How does a small protein hold on to a greasy patch ringed by acids and amides? The helical site on our target, a DUF2017 family protein from Propionibacteriaceae, poses this problem: covering its leucines and valines means crowding polar groups that would otherwise bond to water.

The target's sequence: MGRFSRRGVQTVLTLDGLEQELLPNLVQQLLDVLEHDQQTAAATRRRDSPDASVPDARSAGPDDDPFHVWEASFSESETIEDEDFDDPDPITARLFPSAYSDDPEAAYDFRRFTQADERRQKVAECRLVLEDLDHLSSRGRVQIPADHLQAWLRTLNNLRLVLSVLLGITDEVSADEAAQLPDDDPRAVVHQYYGWLGWMLESLLETLAEPA

Our starting minibinder, 74 residues long: MSPHEILFLLFLLFFSMGEPELKEAYKEYIREEDLDKMEKRLEEIREKRKDEDFKKLYKILKEAIEEVKEERKQ

Structure prediction before any mutation:
Amino acid sequence: MGRFSRRGVQTVLTLDGLEQELLPNLVQQLLDVLEHDQQTAAATRRRDSPDASVPDARSAGPDDDPFHVWEASFSESETIEDEDFDDPDPITARLFPSAYSDDPEAAYDFRRFTQADERRQKVAECRLVLEDLDHLSSRGRVQIPADHLQAWLRTLNNLRLVLSVLLGITDEVSADEAAQLPDDDPRAVVHQYYGWLGWMLESLLETLAEPA
Amino acid sequence: MSPHEILFLLFLLFFSMGEPELKEAYKEYIREEDLDKMEKRLEEIREKRKDEDFKKLYKILKEAIEEVKEERKQ
């Protein structure tokens, strides 16, 4: 089980076997999500021509498998428009709650500006975490610089928020339902990783709360 | 599910199921699909994702597509 600990004035992360591959992959996925939306927005702002060719969204049905939804969404939008900001996907809405608050008239431009700044900060934080993870030893240990600890805290929290979206956790009742998923439900695996990230976040918080 | 949700789910399953189990599960999902379209879309994602873990996932998904193509010839 991965954990943070103090070693003198230094914070050390220890990861065991599978965690050494899994954590960098999850952080890379979060970074790719954040950068993809950023790159698409920049490309849209450089275009002068209208684009009338937009593929249809596939209707949701009882056979909604993850690969069909992935394919349809990838085809629909390589551009970002004002409509996309007003109707975000669930992961984006969870990562940027201040940008998607219930105050639609006040500060629409402020909310778009704030999201762009928050996105840049999350990208920078993911990059710091990935940089540290590149220094994992063969025994799964890495020293974390003190000025990177906030980036670690926020990135672990953001990964937990992403998994909570996959689990449908919005309140205590839905959290209890997620904890009781049957073993043959693919989301039961997601709940295991959600618990693991929670354990790591608690370990980091405990380490930060102790005097040096 | 949104495309971000699907990508996270695919990677979590990749780390949980092992390669043979994930390949067989994906083959069942694509068995009735237009495989040329599925392959084209996989290549488009590959052009945008260069990380080593996606390369491993790509290999599994590509092998699944090719195996279903071969099964259809029978």

All structures and binding effects here are computed estimates, untested by experiment. Mutations are always in the binder, and each variant is compared with its parent, the best design so far.

Take p.Lys48Glu, in helix 3, where lysine grazes the target's His36. What does it do to binding? It weakens predicted binding, and no reliable pose emerges. A new negative charge may be unwelcome beside this acidic site.

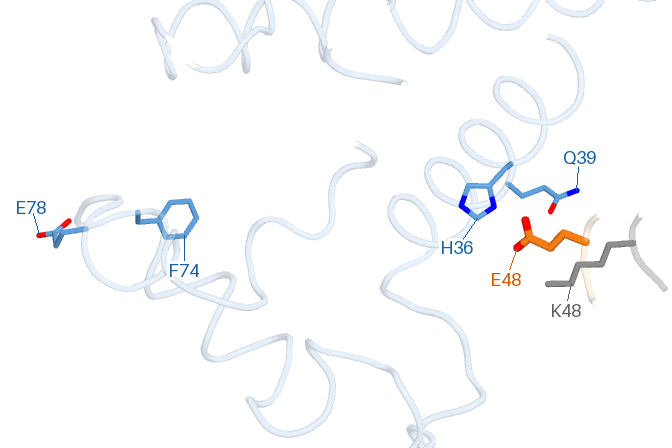
The p.Lys48Glu site, with the old side chain gray, the new one orange, and target His36, Gln39, Phe74 and Glu78 blue. Dashes in these pictures mark polar contacts in a single prediction; the text follows the consensus of the predictions, so the two can differ.

Binder Ile6 touches target Val69 and Trp70, Tyr26 touches target Phe67, and Asp53 hydrogen-bonds to target Asn25, near Glu21. Is p.Ile6Trp/p.Tyr26Arg/p.Asp53His a downgrade? Yes, a predicted downgrade. With the placement uncertain and three mutations together, we cannot assign blame.

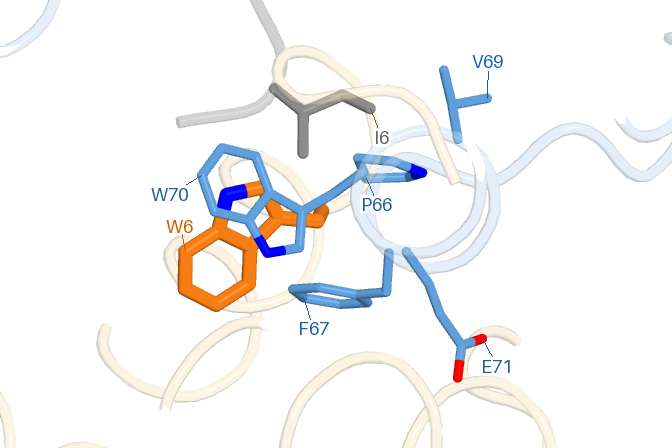
Here p.Ile6Trp is overlaid on the parent's pose, near target Val69 and Trp70.

In a binder loop, Arg49 makes a salt bridge to target Asp32. How does p.Arg49His affect recognition? Modelled recognition suffers, leaving no dependable pose. Histidine, shorter and mostly neutral, probably cannot keep that bridge.

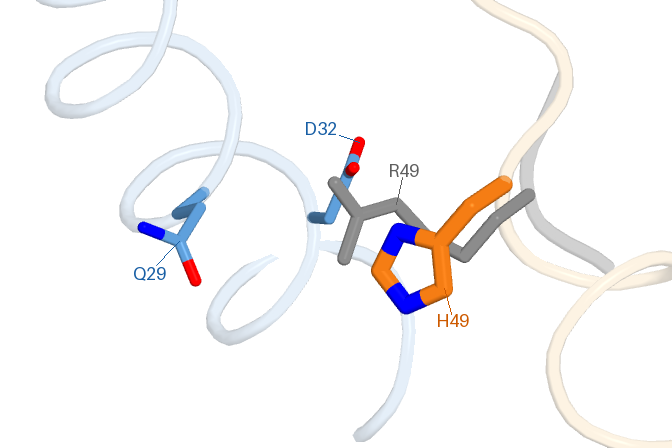
An overlay of p.Arg49His on the parent's pose, with target Gln29 and Asp32.

On binder helix 1, Leu9 touches target Pro66, and Phe11 target Asn25 and Gln29; on helix 4, Asp53 sits near the like charge of target Glu21. Could p.Leu9Ile/p.Phe11Ile/p.Asp53Ile cost some grip? No, the predicted grip tightens, and this becomes the parent. The binder shifts: Ile9 meets target Trp70 and Leu166, Ile11 keeps target Gln29, and Ile53 rests against target Glu21 and Asn25. Binder Leu12 also reaches target Leu163. Relief of charge repulsion may contribute, though no mutation is isolated.

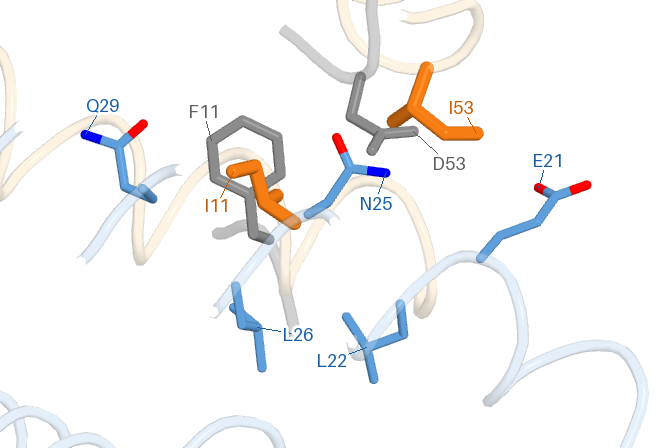
The p.Phe11Ile and p.Asp53Ile sites, with target Glu21, Asn25 and Gln29.

Binder Met1 brushes target Glu78, Glu28 in helix 2 touches target Asp65, and Lys48 now lacks a steady partner. What does p.Met1Glu/p.Glu28Ser/p.Lys48Arg do? Nothing notable; computed binding holds steady, and the parent stays. Glu1 and Ser28 make no lasting contact and Arg48 only skims target Asp32 and His36, suggesting little is at stake in these swaps.

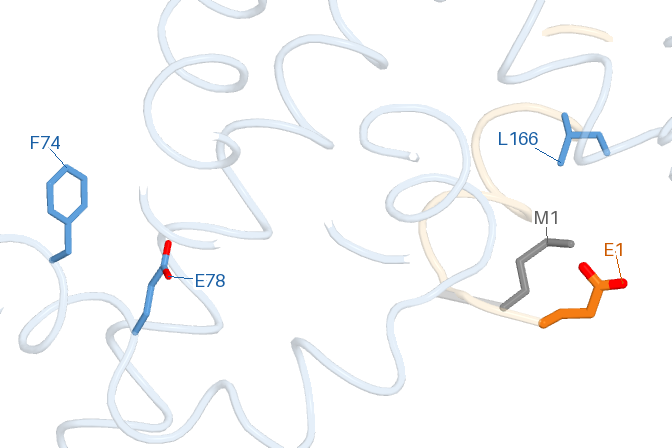
The p.Met1Glu site, with target Phe74, Glu78 and Leu166.

Binder His4 contacts target Gln29, Val33 and His36; Leu12 nestles among target Leu26, Leu163, Val190 and Tyr193; Ile53 meets target Glu21 and Asn25. Should we count p.His4Thr/p.Leu12Trp/p.Ile53Thr a downgrade? Yes, a large one in prediction, with no convincing pose. Tryptophan may overfill its pocket, although either threonine could also matter.

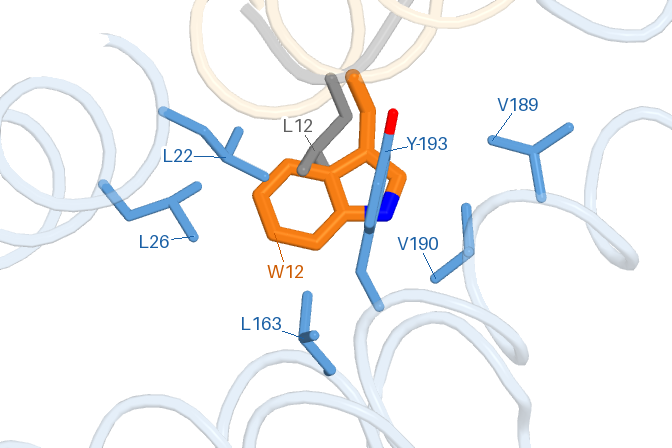
The p.Leu12Trp site, among target Leu26, Leu163, Val190 and Tyr193.

How does p.Leu12Tyr alone, in that same pocket, affect recognition? Predicted recognition suffers badly, and the binder cannot be reliably placed. The pocket seems poorly suited to a bulky ring tipped with a hydroxyl.

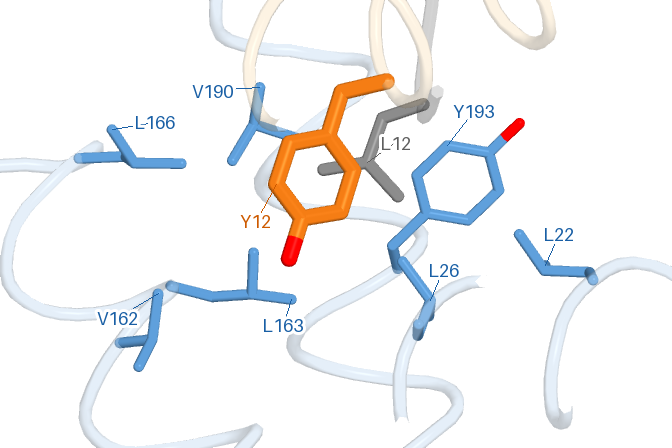
The p.Leu12Tyr site, among target Leu26, Leu163, Val190 and Tyr193.

Binder Ile53 lies against polar target residues, Glu21 and Asn25. Could p.Ile53Asn loosen the grip? No, the modelled grip tightens, and we carry it forward. Asn53 hydrogen-bonds to target Glu21, and a shift brings binder His4 onto target Asp89 and binder Glu5 onto target Pro90 and Val165. The amide plausibly supplies a donor that isoleucine lacks, without the original aspartate's charge.

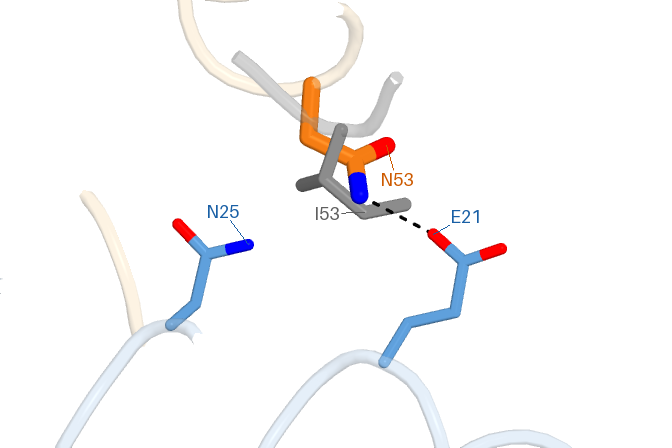
The p.Ile53Asn site, beside target Glu21 and Asn25.

On binder helix 1, Leu7 leans on target Gln29. What does p.Leu7Phe do to binding? It is predicted to weaken it. Phe7 keeps that contact, but the binder moves, gaining target Phe67 while its His4 and Glu5 lose their newly acquired contacts. The larger ring may force a poor trade.

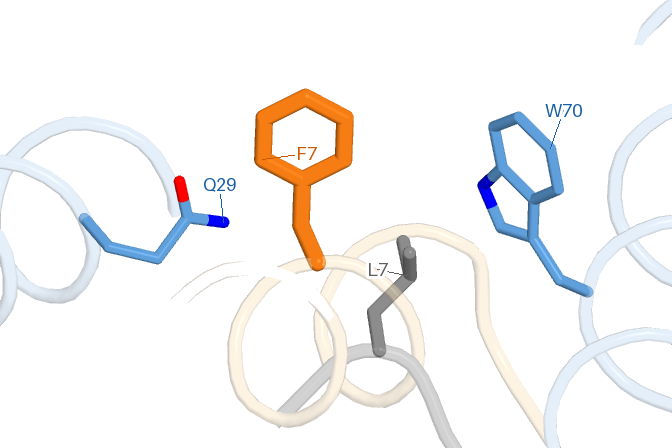
The p.Leu7Phe site, with target Gln29 and Trp70.

Next door, binder Phe8 sits among target Leu26, Gln29, Leu30, Ile91 and Val162. Is p.Phe8His a step down? Yes, a steep predicted drop, with no trustworthy pose. A smaller, polar ring probably pays to shed water while filling this oily hollow less well.

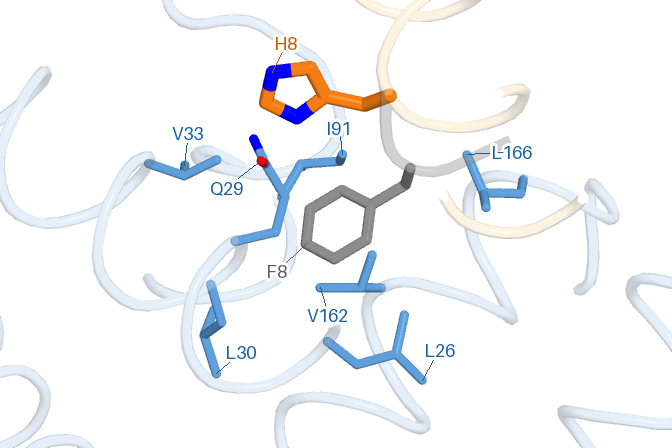
Here p.Phe8His is overlaid on the parent's pose, among target Leu26, Leu30, Ile91 and Val162.

Ser2, in the binder's opening loop, only grazes target Asp89 and Pro90. What happens to recognition with p.Ser2Asn? Computed recognition suffers greatly, and the pose becomes uncertain. Such light contacts do not explain this. Serine might cap helix 1, but asparagine often caps helices too.

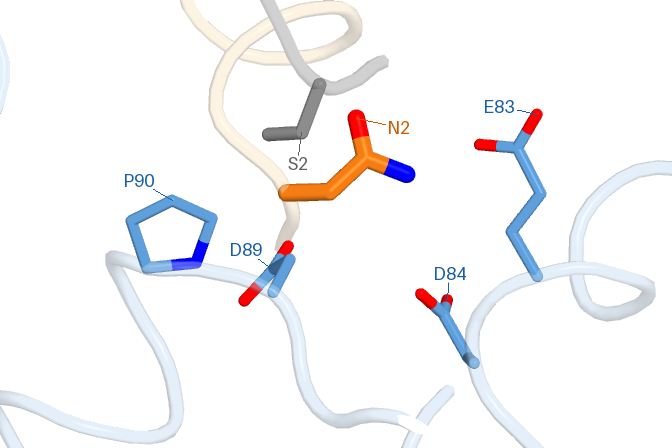
An overlay of p.Ser2Asn on the parent's pose, near target Asp89 and Pro90.

Early in helix 1, binder His4 now touches target Val33, His36 and Asp89. Could p.His4Asn cost some grip? No, the expected grip tightens, giving a new parent. Asn4 keeps target Val33 and hydrogen-bonds to Asp89, so a compact donor may suit this acidic edge.

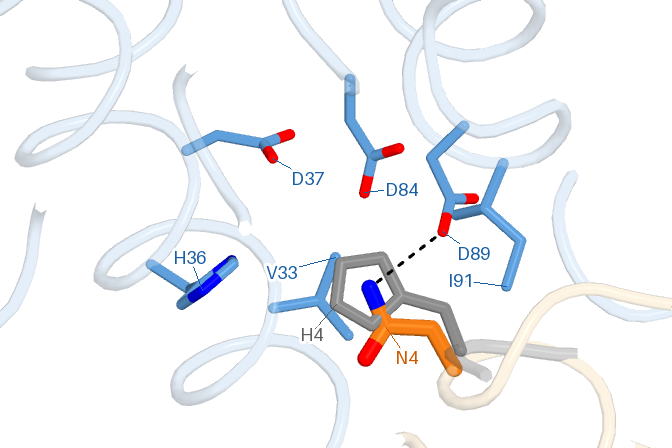
The p.His4Asn site, with target Val33, His36 and Asp89.

Binder Leu12 still fills its pocket; in helix 3, Lys37 has no steady partner and Glu44 brushes target His36. What does p.Leu12Gln/p.Lys37Gly/p.Glu44Tyr do? It sharply weakens predicted binding. Tyr44 meets target His36 and hydrogen-bonds to Gln39, but Gln12 loses target Leu163 and Val190, and binder Ser16 loses its hydrogen bond to target Tyr193. Burying an amide is a likely cost, though glycine may also destabilize the helix.

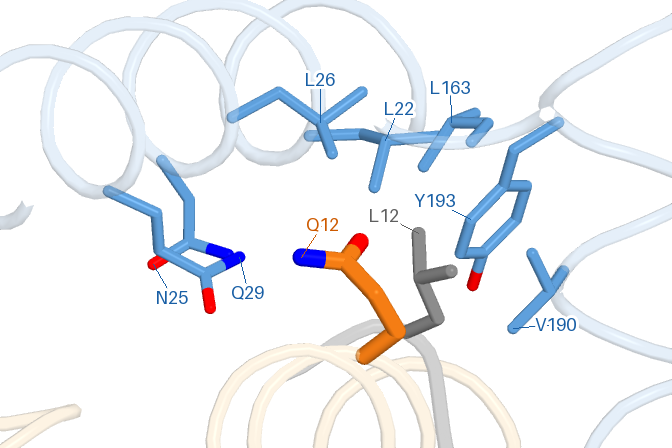
The p.Leu12Gln site, among target Leu26, Leu163, Val190 and Tyr193.

Binder Phe8 and Leu12 share target Leu26 between their pockets, while Lys37 remains free. Is p.Phe8Leu/p.Leu12His/p.Lys37Arg a downgrade? Yes, a severe one as modelled, without a credible pose. Poorer hydrophobic packing is plausible, but the effects cannot be separated.

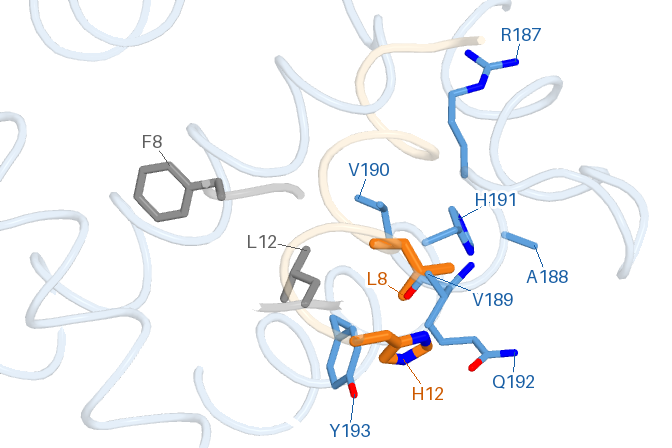
Here p.Phe8Leu and p.Leu12His are overlaid on the parent's pose, with target Val189, Val190 and Tyr193.

From helix 2, binder Tyr29 rests on target Pro186. How does p.Tyr29Val affect recognition? Predicted recognition falls steeply, and no clear pose remains. Aromatic rings stack well on proline; valine probably falls short, and is less comfortable in a helix.

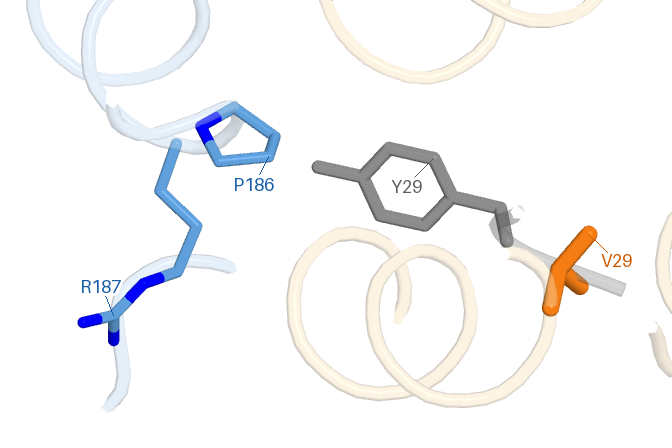
An overlay of p.Tyr29Val on the parent's pose, beside target Pro186 and Arg187.

Binder Phe15, on helix 1, covers target Glu21, Leu22 and Asn25, while Tyr29 meets target Pro186 and Glu44 skims target His36. Could p.Phe15Leu/p.Tyr29Phe/p.Glu44Lys loosen the grip? Yes, the computed grip loosens greatly, leaving the placement unresolved. The lost ring, lost hydroxyl and reversed charge are all suspects.

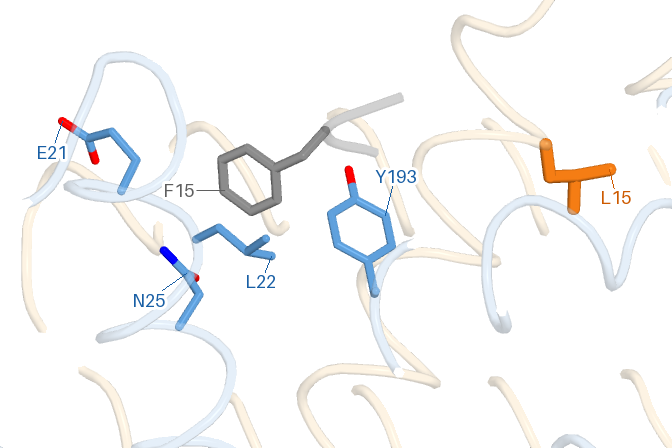
Here p.Phe15Leu is overlaid on the parent's pose, near target Glu21, Leu22 and Asn25.

Binder Leu7 now only brushes target Gln29. What does p.Leu7Ile do to binding? It strengthens predicted binding, and we keep it. Ile7 settles against Gln29, and binder Tyr29 gains a hydrogen bond to the backbone of target Arg187, although binder Ser16 loses its bond to target Tyr193. Branching nearer the backbone may improve the fit without phenylalanine's bulk.

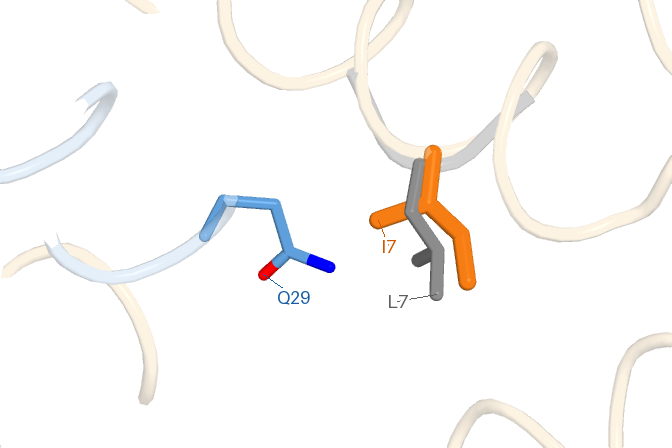
The p.Leu7Ile site, beside target Gln29.

That variant is the best overall, carrying p.His4Asn/p.Leu7Ile/p.Leu9Ile/p.Phe11Ile/p.Asp53Asn, and it is predicted to bind far better than the starting design.

Its sequence: MSPNEIIFILILLFFSMGEPELKEAYKEYIREEDLDKMEKRLEEIREKRKDENFKKLYKILKEAIEEVKEERKQ

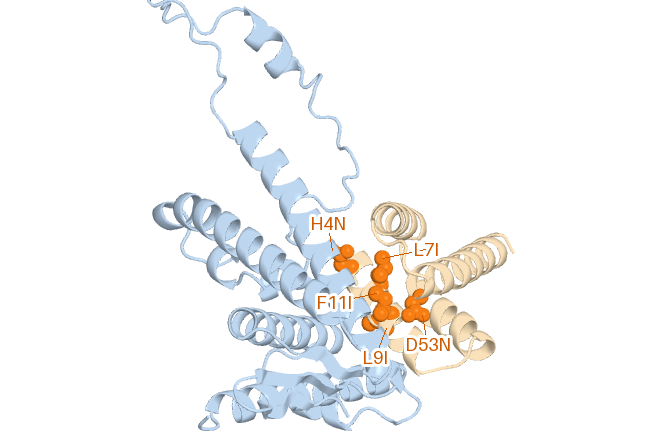
The final complex, with the target pale blue, the binder pale orange, and side chains that differ from the start as orange spheres.

So what does this target want? The predictions favor a hydrophobic face on binder helix 1, with Phe8 and Leu12 in their pockets and Ile7 against target Gln29. Binder Ile9, Ile11 and Phe15 complete that face, though none is tested alone. Around it, they favor neutral amides at binder positions 4 and 53, facing target Asp89 and Glu21, and tyrosine at 29 over target Pro186. They also favor keeping binder Ser2, Lys48 and Arg49, which end up making polar contacts with the target: the serine with Asp89, the lysine with Glu35, and the arginine with Asn25 and Gln29. They argue against bulky or polar side chains at binder position 12, a polar ring at 8, phenylalanine at 7, valine at 29 and an acid at 48.